Scientist: The target is a PASTA domain-containing protein from Actinoplanes: MEVADAAGQQAGTVTAVQMPGTQVRPDVAAGIAEELMATGYVRIDGTGWLSNDTYAGGDQIDEVTEGEPGSVALRVTRDELFRSAS

The starting minibinder is: SIRRIRMRISMKLRRLNRLRRRLRAVEEAAEREGDEELEEEAEELREQILRTEIELMQLQIELKAEKAAAQ

This is the structural model for those sequences.
Amino acid sequence: MEVADAAGQQAGTVTAVQMPGTQVRPDVAAGIAEELMATGYVRIDGTGWLSNDTYAGGDQIDEVTEGEPGSVALRVTRDELFRSAS
Amino acid sequence: SIRRIRMRISMKLRRLNRLRRRLRAVEEAAEREGDEELEEEAEELREQILRTEIELMQLQIELKAEKAAAQ
Repeated sequence: MEVADAAGQQAGTVTAVQMPGTQVRPDVAAGIAEELMATGYVRIDGTGWLSNDTYAGGDQIDEVTEGEPGSVALRVTRDELFRSAS
Repeated sequence: SIRRIRMRISMKLRRLNRLRRRLRAVEEAAEREGDEELEEEAEELREQILRTEIELMQLQIELKAEKAAAQ
């Protein structure tokens, strides 16, 4: 499942989904982790020059479309995503 | 409305249950048979599960916003 940002740039592929209120902690800075756990989030495996995975909060997701593969559109540019700490 | 959003969440949860049961069955069959077509079906089911999960997340966010607006 491919991810496109608000500018139409490729942001990567979805590797995990967590619901709002999840207890599954994303690998990001502590204050950011709690915010993402509250809104829900997707983990995005980066492409090309992006070596680290990124996270999009539930509030950063615009729409999901069916296809081969399906796609996710973000409300933000890929630079606004939260980078994995590791 | 809150009631309509909850109904849509319920429908997505039922769909998610069906997809997860089918995925387990397809994965077990693919492992048993070593069948490449069954592995492709499993991958398609995993994509459908991810999509349904994101849609469910969005409905839960909508529900929270609707409850806040109703206060």

All structures and binding effects here are computed, not measured.

What do the binder edits Glu47→Asp and Gln58→Leu do?

Colleague: The result is expected to be a stronger binder and becomes the baseline. On the binder's second helix, Asp47 keeps a hydrogen bond to the target's Gly70 backbone but loses contact with its Met1. Leu58 trades a backbone hydrogen bond with target Asp62 for packing against target Ile61, which plausibly suits a nonpolar side chain.

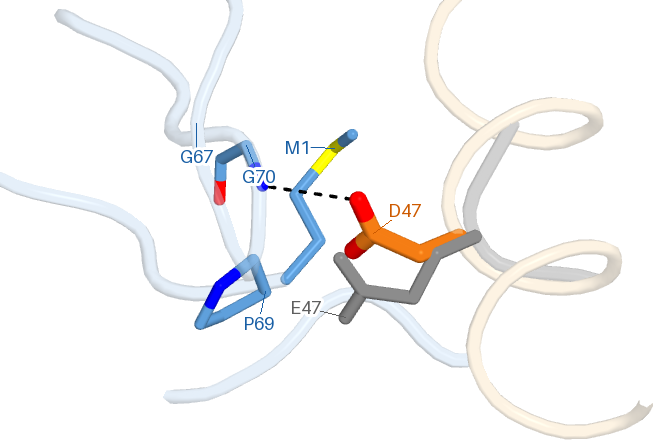
Glu47→Asp near target Met1, Pro69 and Gly70, with the old side chain gray, the new orange and target residues blue. Only one of the repeated predictions is pictured each time, with dashes for its possible hydrogen bonds; the discussion ignores those that don't recur across predictions.

Scientist: What about Glu55→Leu with Met57→Gln?

Colleague: A far weaker binder is expected. Glu55 lay against target Val64, and Met57 against target Pro20, Gly40 and Tyr41. Polar glutamine may suit that patch poorly, but the variant cannot be placed reliably.

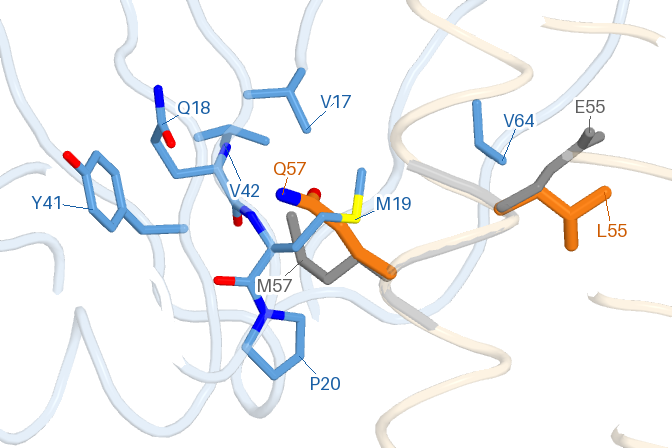
Met57→Gln and Glu55→Leu overlaid on the earlier pose, near target Pro20, Tyr41 and Val64.

Scientist: And Arg51→Val with Met57→Pro?

Colleague: That is also expected to be a much weaker binder. Arg51's salt bridge to target Glu66 disappears, Pro57 only grazes the target, and the binder shifts. Proline may distort the binding helix.

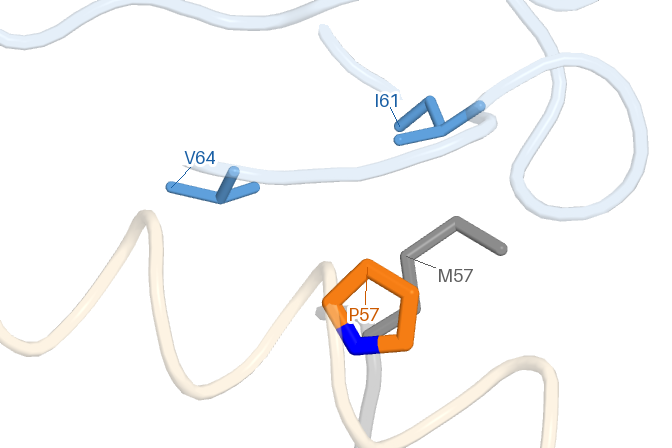
Met57→Pro near target Ile61 and Val64, with the old binder overlaid on the new pose.

Scientist: Suppose Arg51→Val and Met57→Pro come with Leu56→Ile and Gln60→His?

Colleague: Again, expect a far weaker binder. It sits differently, and positions 56 and 60 leave target Met19 and Pro20. Val51, Pro57 and His60 make only glancing contacts.

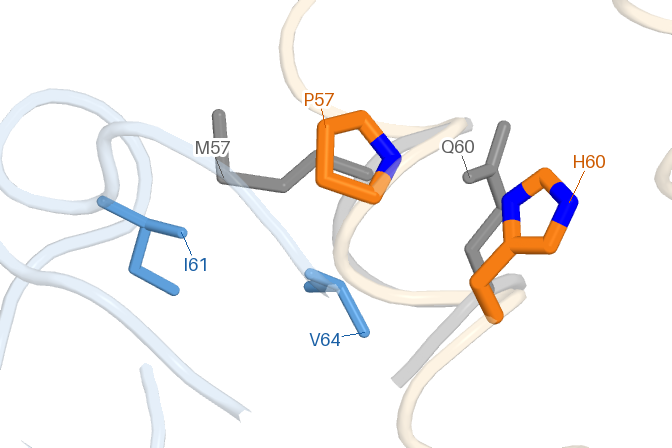
Met57→Pro and Gln60→His near target Ile61 and Val64, with the old binder overlaid on the new pose.

Scientist: How do Glu53→Asp and Glu55→Ala fare?

Colleague: They are expected to make a much weaker binder. Asp53 keeps target Val17 but loses Met19, while Ala55 hardly reaches target Val64. Binder Asp47 also loses its contacts. The shorter side chains may lack the necessary reach.

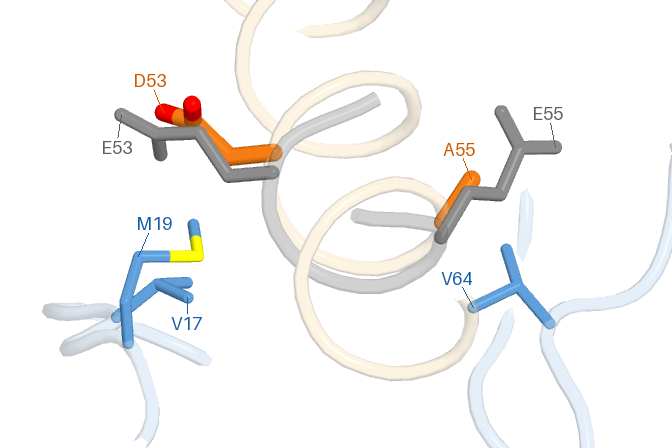
Glu53→Asp and Glu55→Ala with target Val17, Met19 and Val64.

Scientist: What happens with Arg51→Lys and Ile61→Thr?

Colleague: The prediction is a far weaker binder. Lys51 preserves the salt bridge, but Thr61 gives up packing on target Gly58, and binder Leu50 and Ile54 lose contacts too. A small polar residue at 61 may loosen the helix's fit.

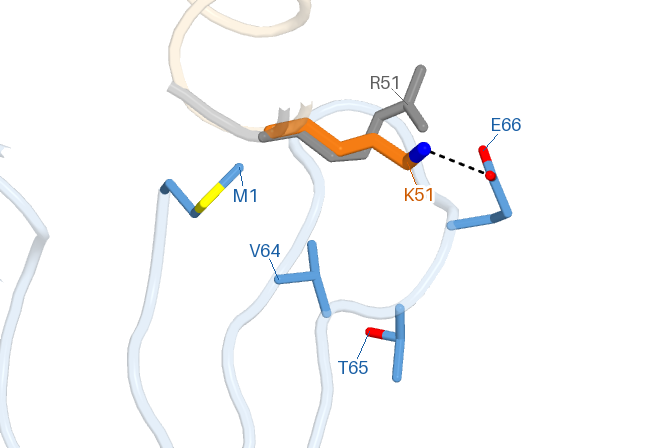
Arg51→Lys beside target Met1, Val64 and Glu66.

Scientist: And Ala30→Val with Met57→Ile?

Colleague: Predicted binding is about the same, so the baseline stays. Position 30, on the first helix, has no lasting target contact either way. Ile57 keeps target Pro20 and swaps Gly40 and Tyr41 for Val17 and Met19, suggesting another hydrophobic residue can serve.

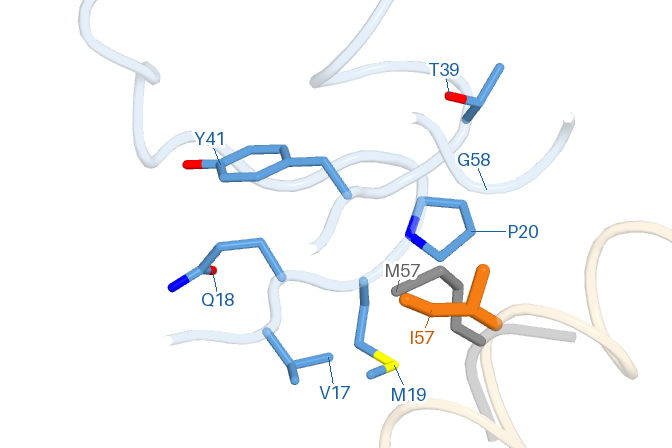
Met57→Ile among target Val17, Met19, Pro20 and Tyr41.

Scientist: What does a round with Asp47→Thr and Leu58→Lys give?

Colleague: A weaker binder is expected. Thr47 loses the hydrogen bond to target Gly70. Lys58 bonds to the target's Asp62 backbone, but leaves its Ile61 and brings positive charge near its Arg75, which may repel it.

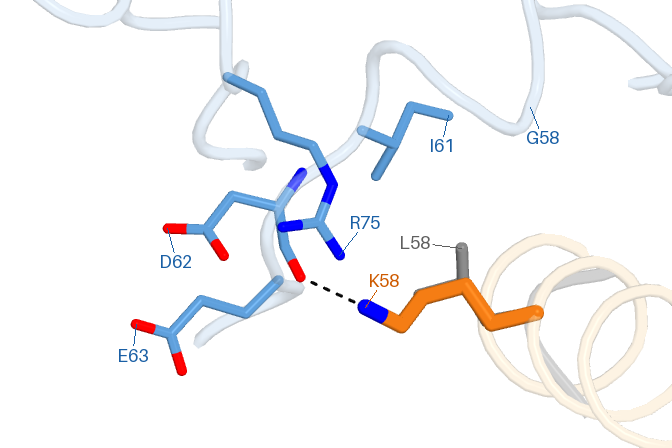
Leu58→Lys near target Ile61, Asp62 and Arg75.

Scientist: How about Glu44→Arg and Leu50→Tyr?

Colleague: This design is expected to be a stronger binder, and both edits enter the baseline. Tyr50 keeps leucine's contacts with target Met1 and Val14, adds Thr15 and Val17, and hydrogen-bonds to the Thr15 backbone. Arg44 finds no steady partner, but removes a negative charge near target Glu68. Either edit could contribute.

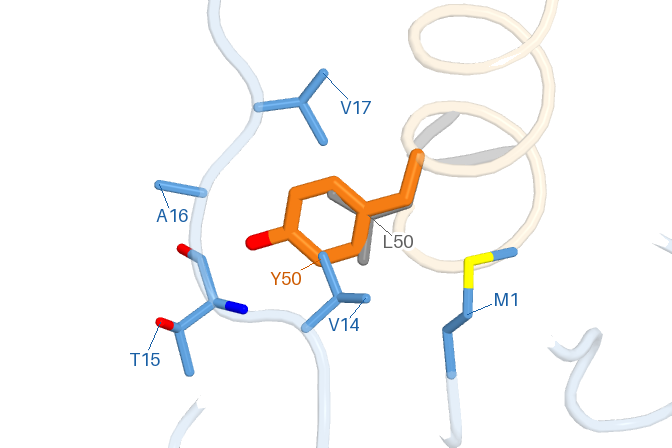
Leu50→Tyr beside target Met1, Val14, Thr15 and Val17.

Scientist: And Tyr50→Val with Leu58→Phe?

Colleague: Together they give a predicted weaker binder. Val50 loses everything tyrosine added along that target strand. Phe58 touches target Ile61 and Glu63, but binder positions 51, 54 and 55 lose packing, perhaps because the ring crowds the fit.

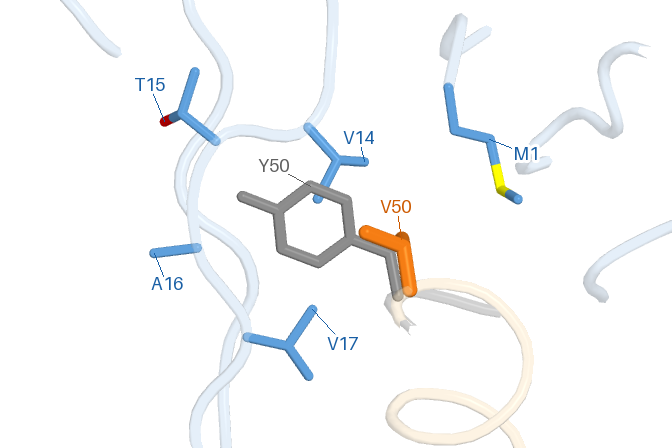
Tyr50→Val beside target Val14, Thr15 and Val17.

Scientist: What follows from Ser10→Arg and Arg51→Asn?

Colleague: It is expected to be a comparable binder, and neither edit is kept. Asn51 exchanges packing on target Val64 for a hydrogen bond to the neighbouring Thr65 backbone. Position 10 has no steady target contact. Target Glu66 gains a salt bridge with binder Arg15 but also sits near binder Glu55, so the effects may cancel.

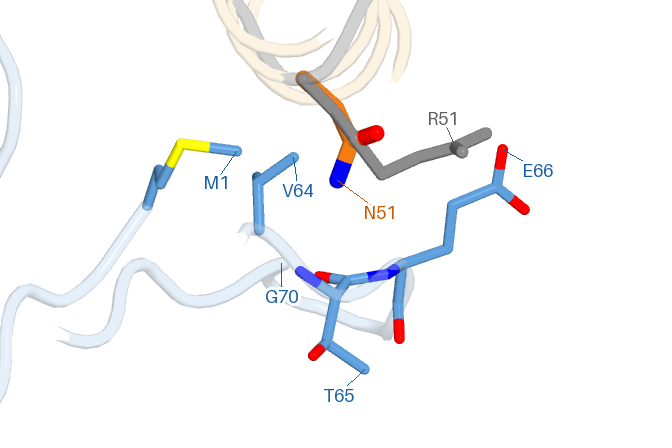
Arg51→Asn with target Val64, Thr65 and Glu66.

Scientist: What about Asp47→Tyr, Leu56→Met, Met57→Arg and Leu58→Tyr?

Colleague: Expect a much weaker binder. The old residues bonded to the target's backbone or packed around its Met19, Pro20 and Ile61. Burying charged Arg57 could be costly, but without a trustworthy placement, contacts cannot settle the cause.

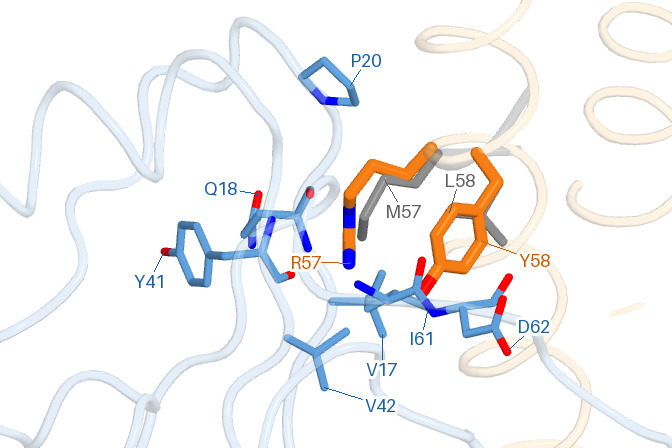
Met57→Arg and Leu58→Tyr overlaid on the earlier pose, near target Pro20, Tyr41 and Ile61.

Scientist: And Asp47→Tyr with Arg51→Lys?

Colleague: That variant is expected to be a weaker binder. Tyr47 still lies against target Met1 and Pro69, but loses aspartate's hydrogen bonds to the Met1 and Gly70 backbones. Lys51's salt bridge to target Glu66 apparently does not compensate.

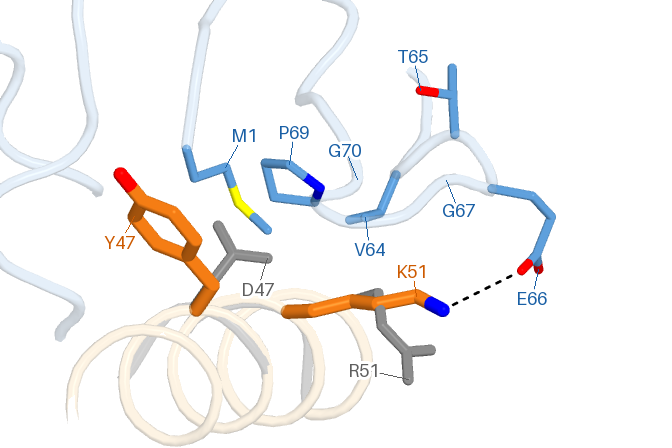
Arg51→Lys and Asp47→Tyr near target Met1, Glu66 and Gly70.

Scientist: How does Met57→Ile fare alongside Ile61→Gly?

Colleague: A far weaker binder is predicted. Gly61 has no side chain to rest on target Gly58, Ile57 loses target Pro20 and Gly58, and binder Asp47 loses its hydrogen bonds. Binder Lys64 does gain a salt bridge to target Asp59. Since Ile57 was tolerated on an earlier baseline, glycine is the likelier cause.

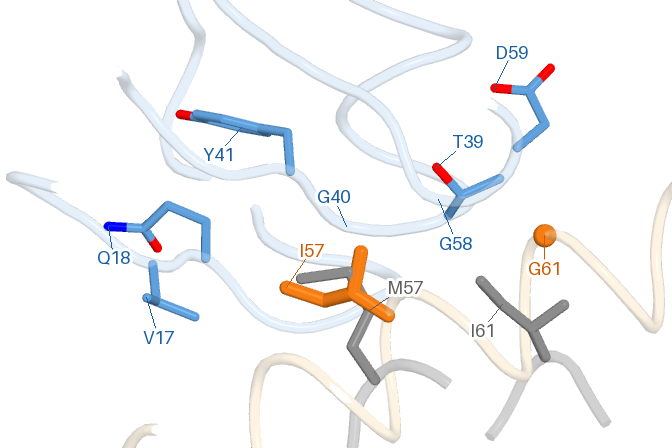
Met57→Ile and Ile61→Gly near target Gly40, Tyr41 and Gly58.

Scientist: What if Asp47→Tyr accompanies Arg51→Leu?

Colleague: The expectation is a weaker binder. Leu51 retains arginine's packing partners, while Tyr47 again lacks the backbone hydrogen bonds. That shared loss suggests aspartate matters, though no round isolates it.

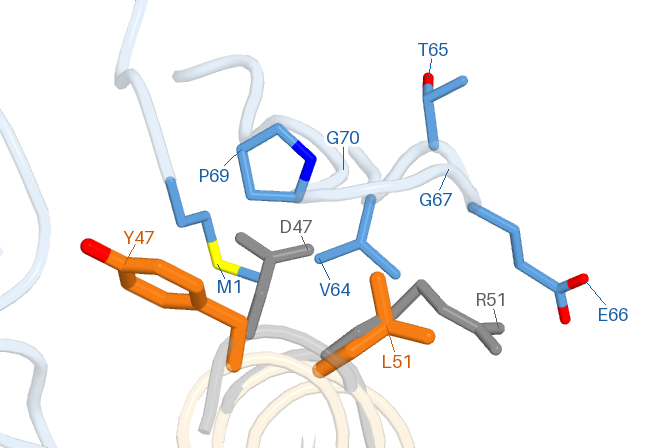
Arg51→Leu and Asp47→Tyr near target Met1, Val64 and Gly70.

Scientist: And Arg51→Gln, Glu55→Gln, Gln60→Met and Ile61→Leu?

Colleague: This combination is expected to be a stronger binder and becomes the baseline. Gln51 leaves target Glu66 and hydrogen-bonds to the Gly67 backbone in the same loop. Gln55 keeps target Val64 and bonds to Glu66, which glutamate could repel. Met60 adds target Met19 to its Pro20 contact, and Leu61 extends from target Gly58 to Pro20 and Thr39. Both polar pairing and broader packing may help.

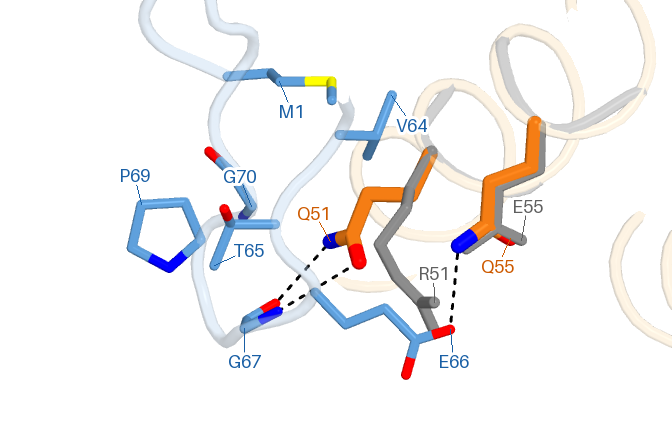
Arg51→Gln and Glu55→Gln with target Val64, Glu66 and Gly67.

Scientist: What about Tyr50→Phe, Glu53→Tyr, Leu58→Gly and Met60→Leu?

Colleague: They are expected to yield a much weaker binder. Lacking the hydroxyl, Phe50 loses the hydrogen bond to target Thr15, and packing on nearby Val14 and Ala16 goes too. Tyr53 keeps glutamate's partners, but binder Gly58 loses target Ile61, and Leu60 loses target Met19. Glycine may also destabilize the helix.

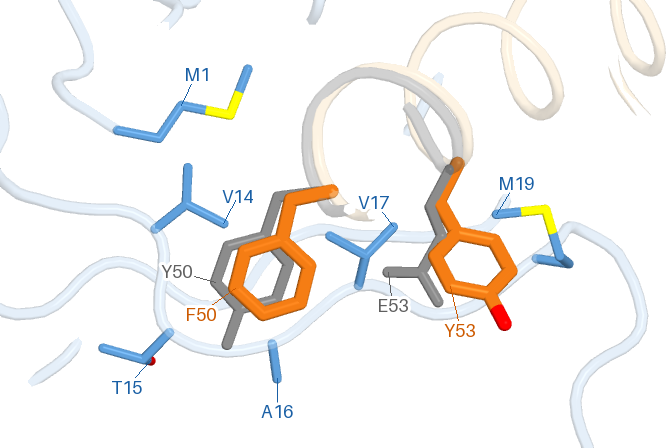
Tyr50→Phe and Glu53→Tyr beside target Thr15, Val17 and Met19.

Scientist: Which design is best overall?

Colleague: The one carrying Glu44→Arg, Glu47→Asp, Leu50→Tyr, Arg51→Gln, Glu55→Gln, Gln58→Leu, Gln60→Met and Ile61→Leu. Its interface is confidently modelled, and it is expected to be a far stronger binder than the start: SIRRIRMRISMKLRRLNRLRRRLRAVEEAAEREGDEELEEEAERLRDQIYQTEIQLMLLMLELKAEKAAAQ

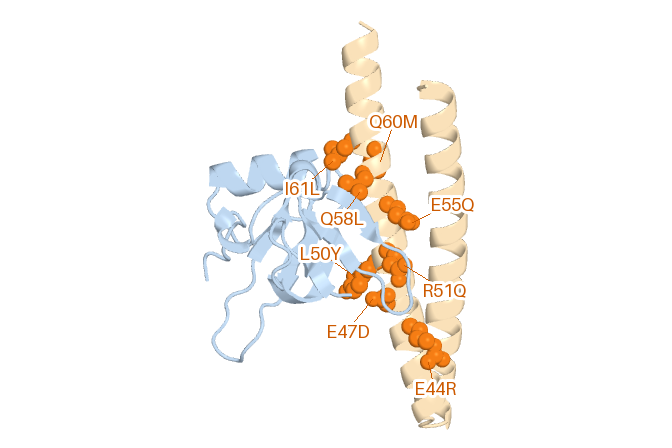
The final complex, with the target pale blue, the binder pale orange and side chains that differ from the start as orange spheres.

Scientist: So what does this target want from a binder?

Colleague: The predictions favor an unbroken helix with a hydrophobic face. Ile54 sits centrally, against target Met1, Val17, Val42, Ile61 and Val64. Leu56, methionine or isoleucine at 57, Leu58, Met60 and Leu61 extend that surface, while a long side chain at 53 spans target Val17 and Met19.

Around it, they favor hydrogen bonds: Asp47 to the target's Met1 and Gly70 backbones, Tyr50 to its Thr15 backbone, and neutral glutamines at 51 and 55 to its Gly67 and Glu66.

They disfavor proline, glutamine or arginine at 57, small residues at 58 or 61, shortening 53 and 55, replacing Asp47 or Tyr50, and probably like charges near target Glu66, Glu68 or Arg75. Because every round combines edits, these preferences at individual positions remain inferences.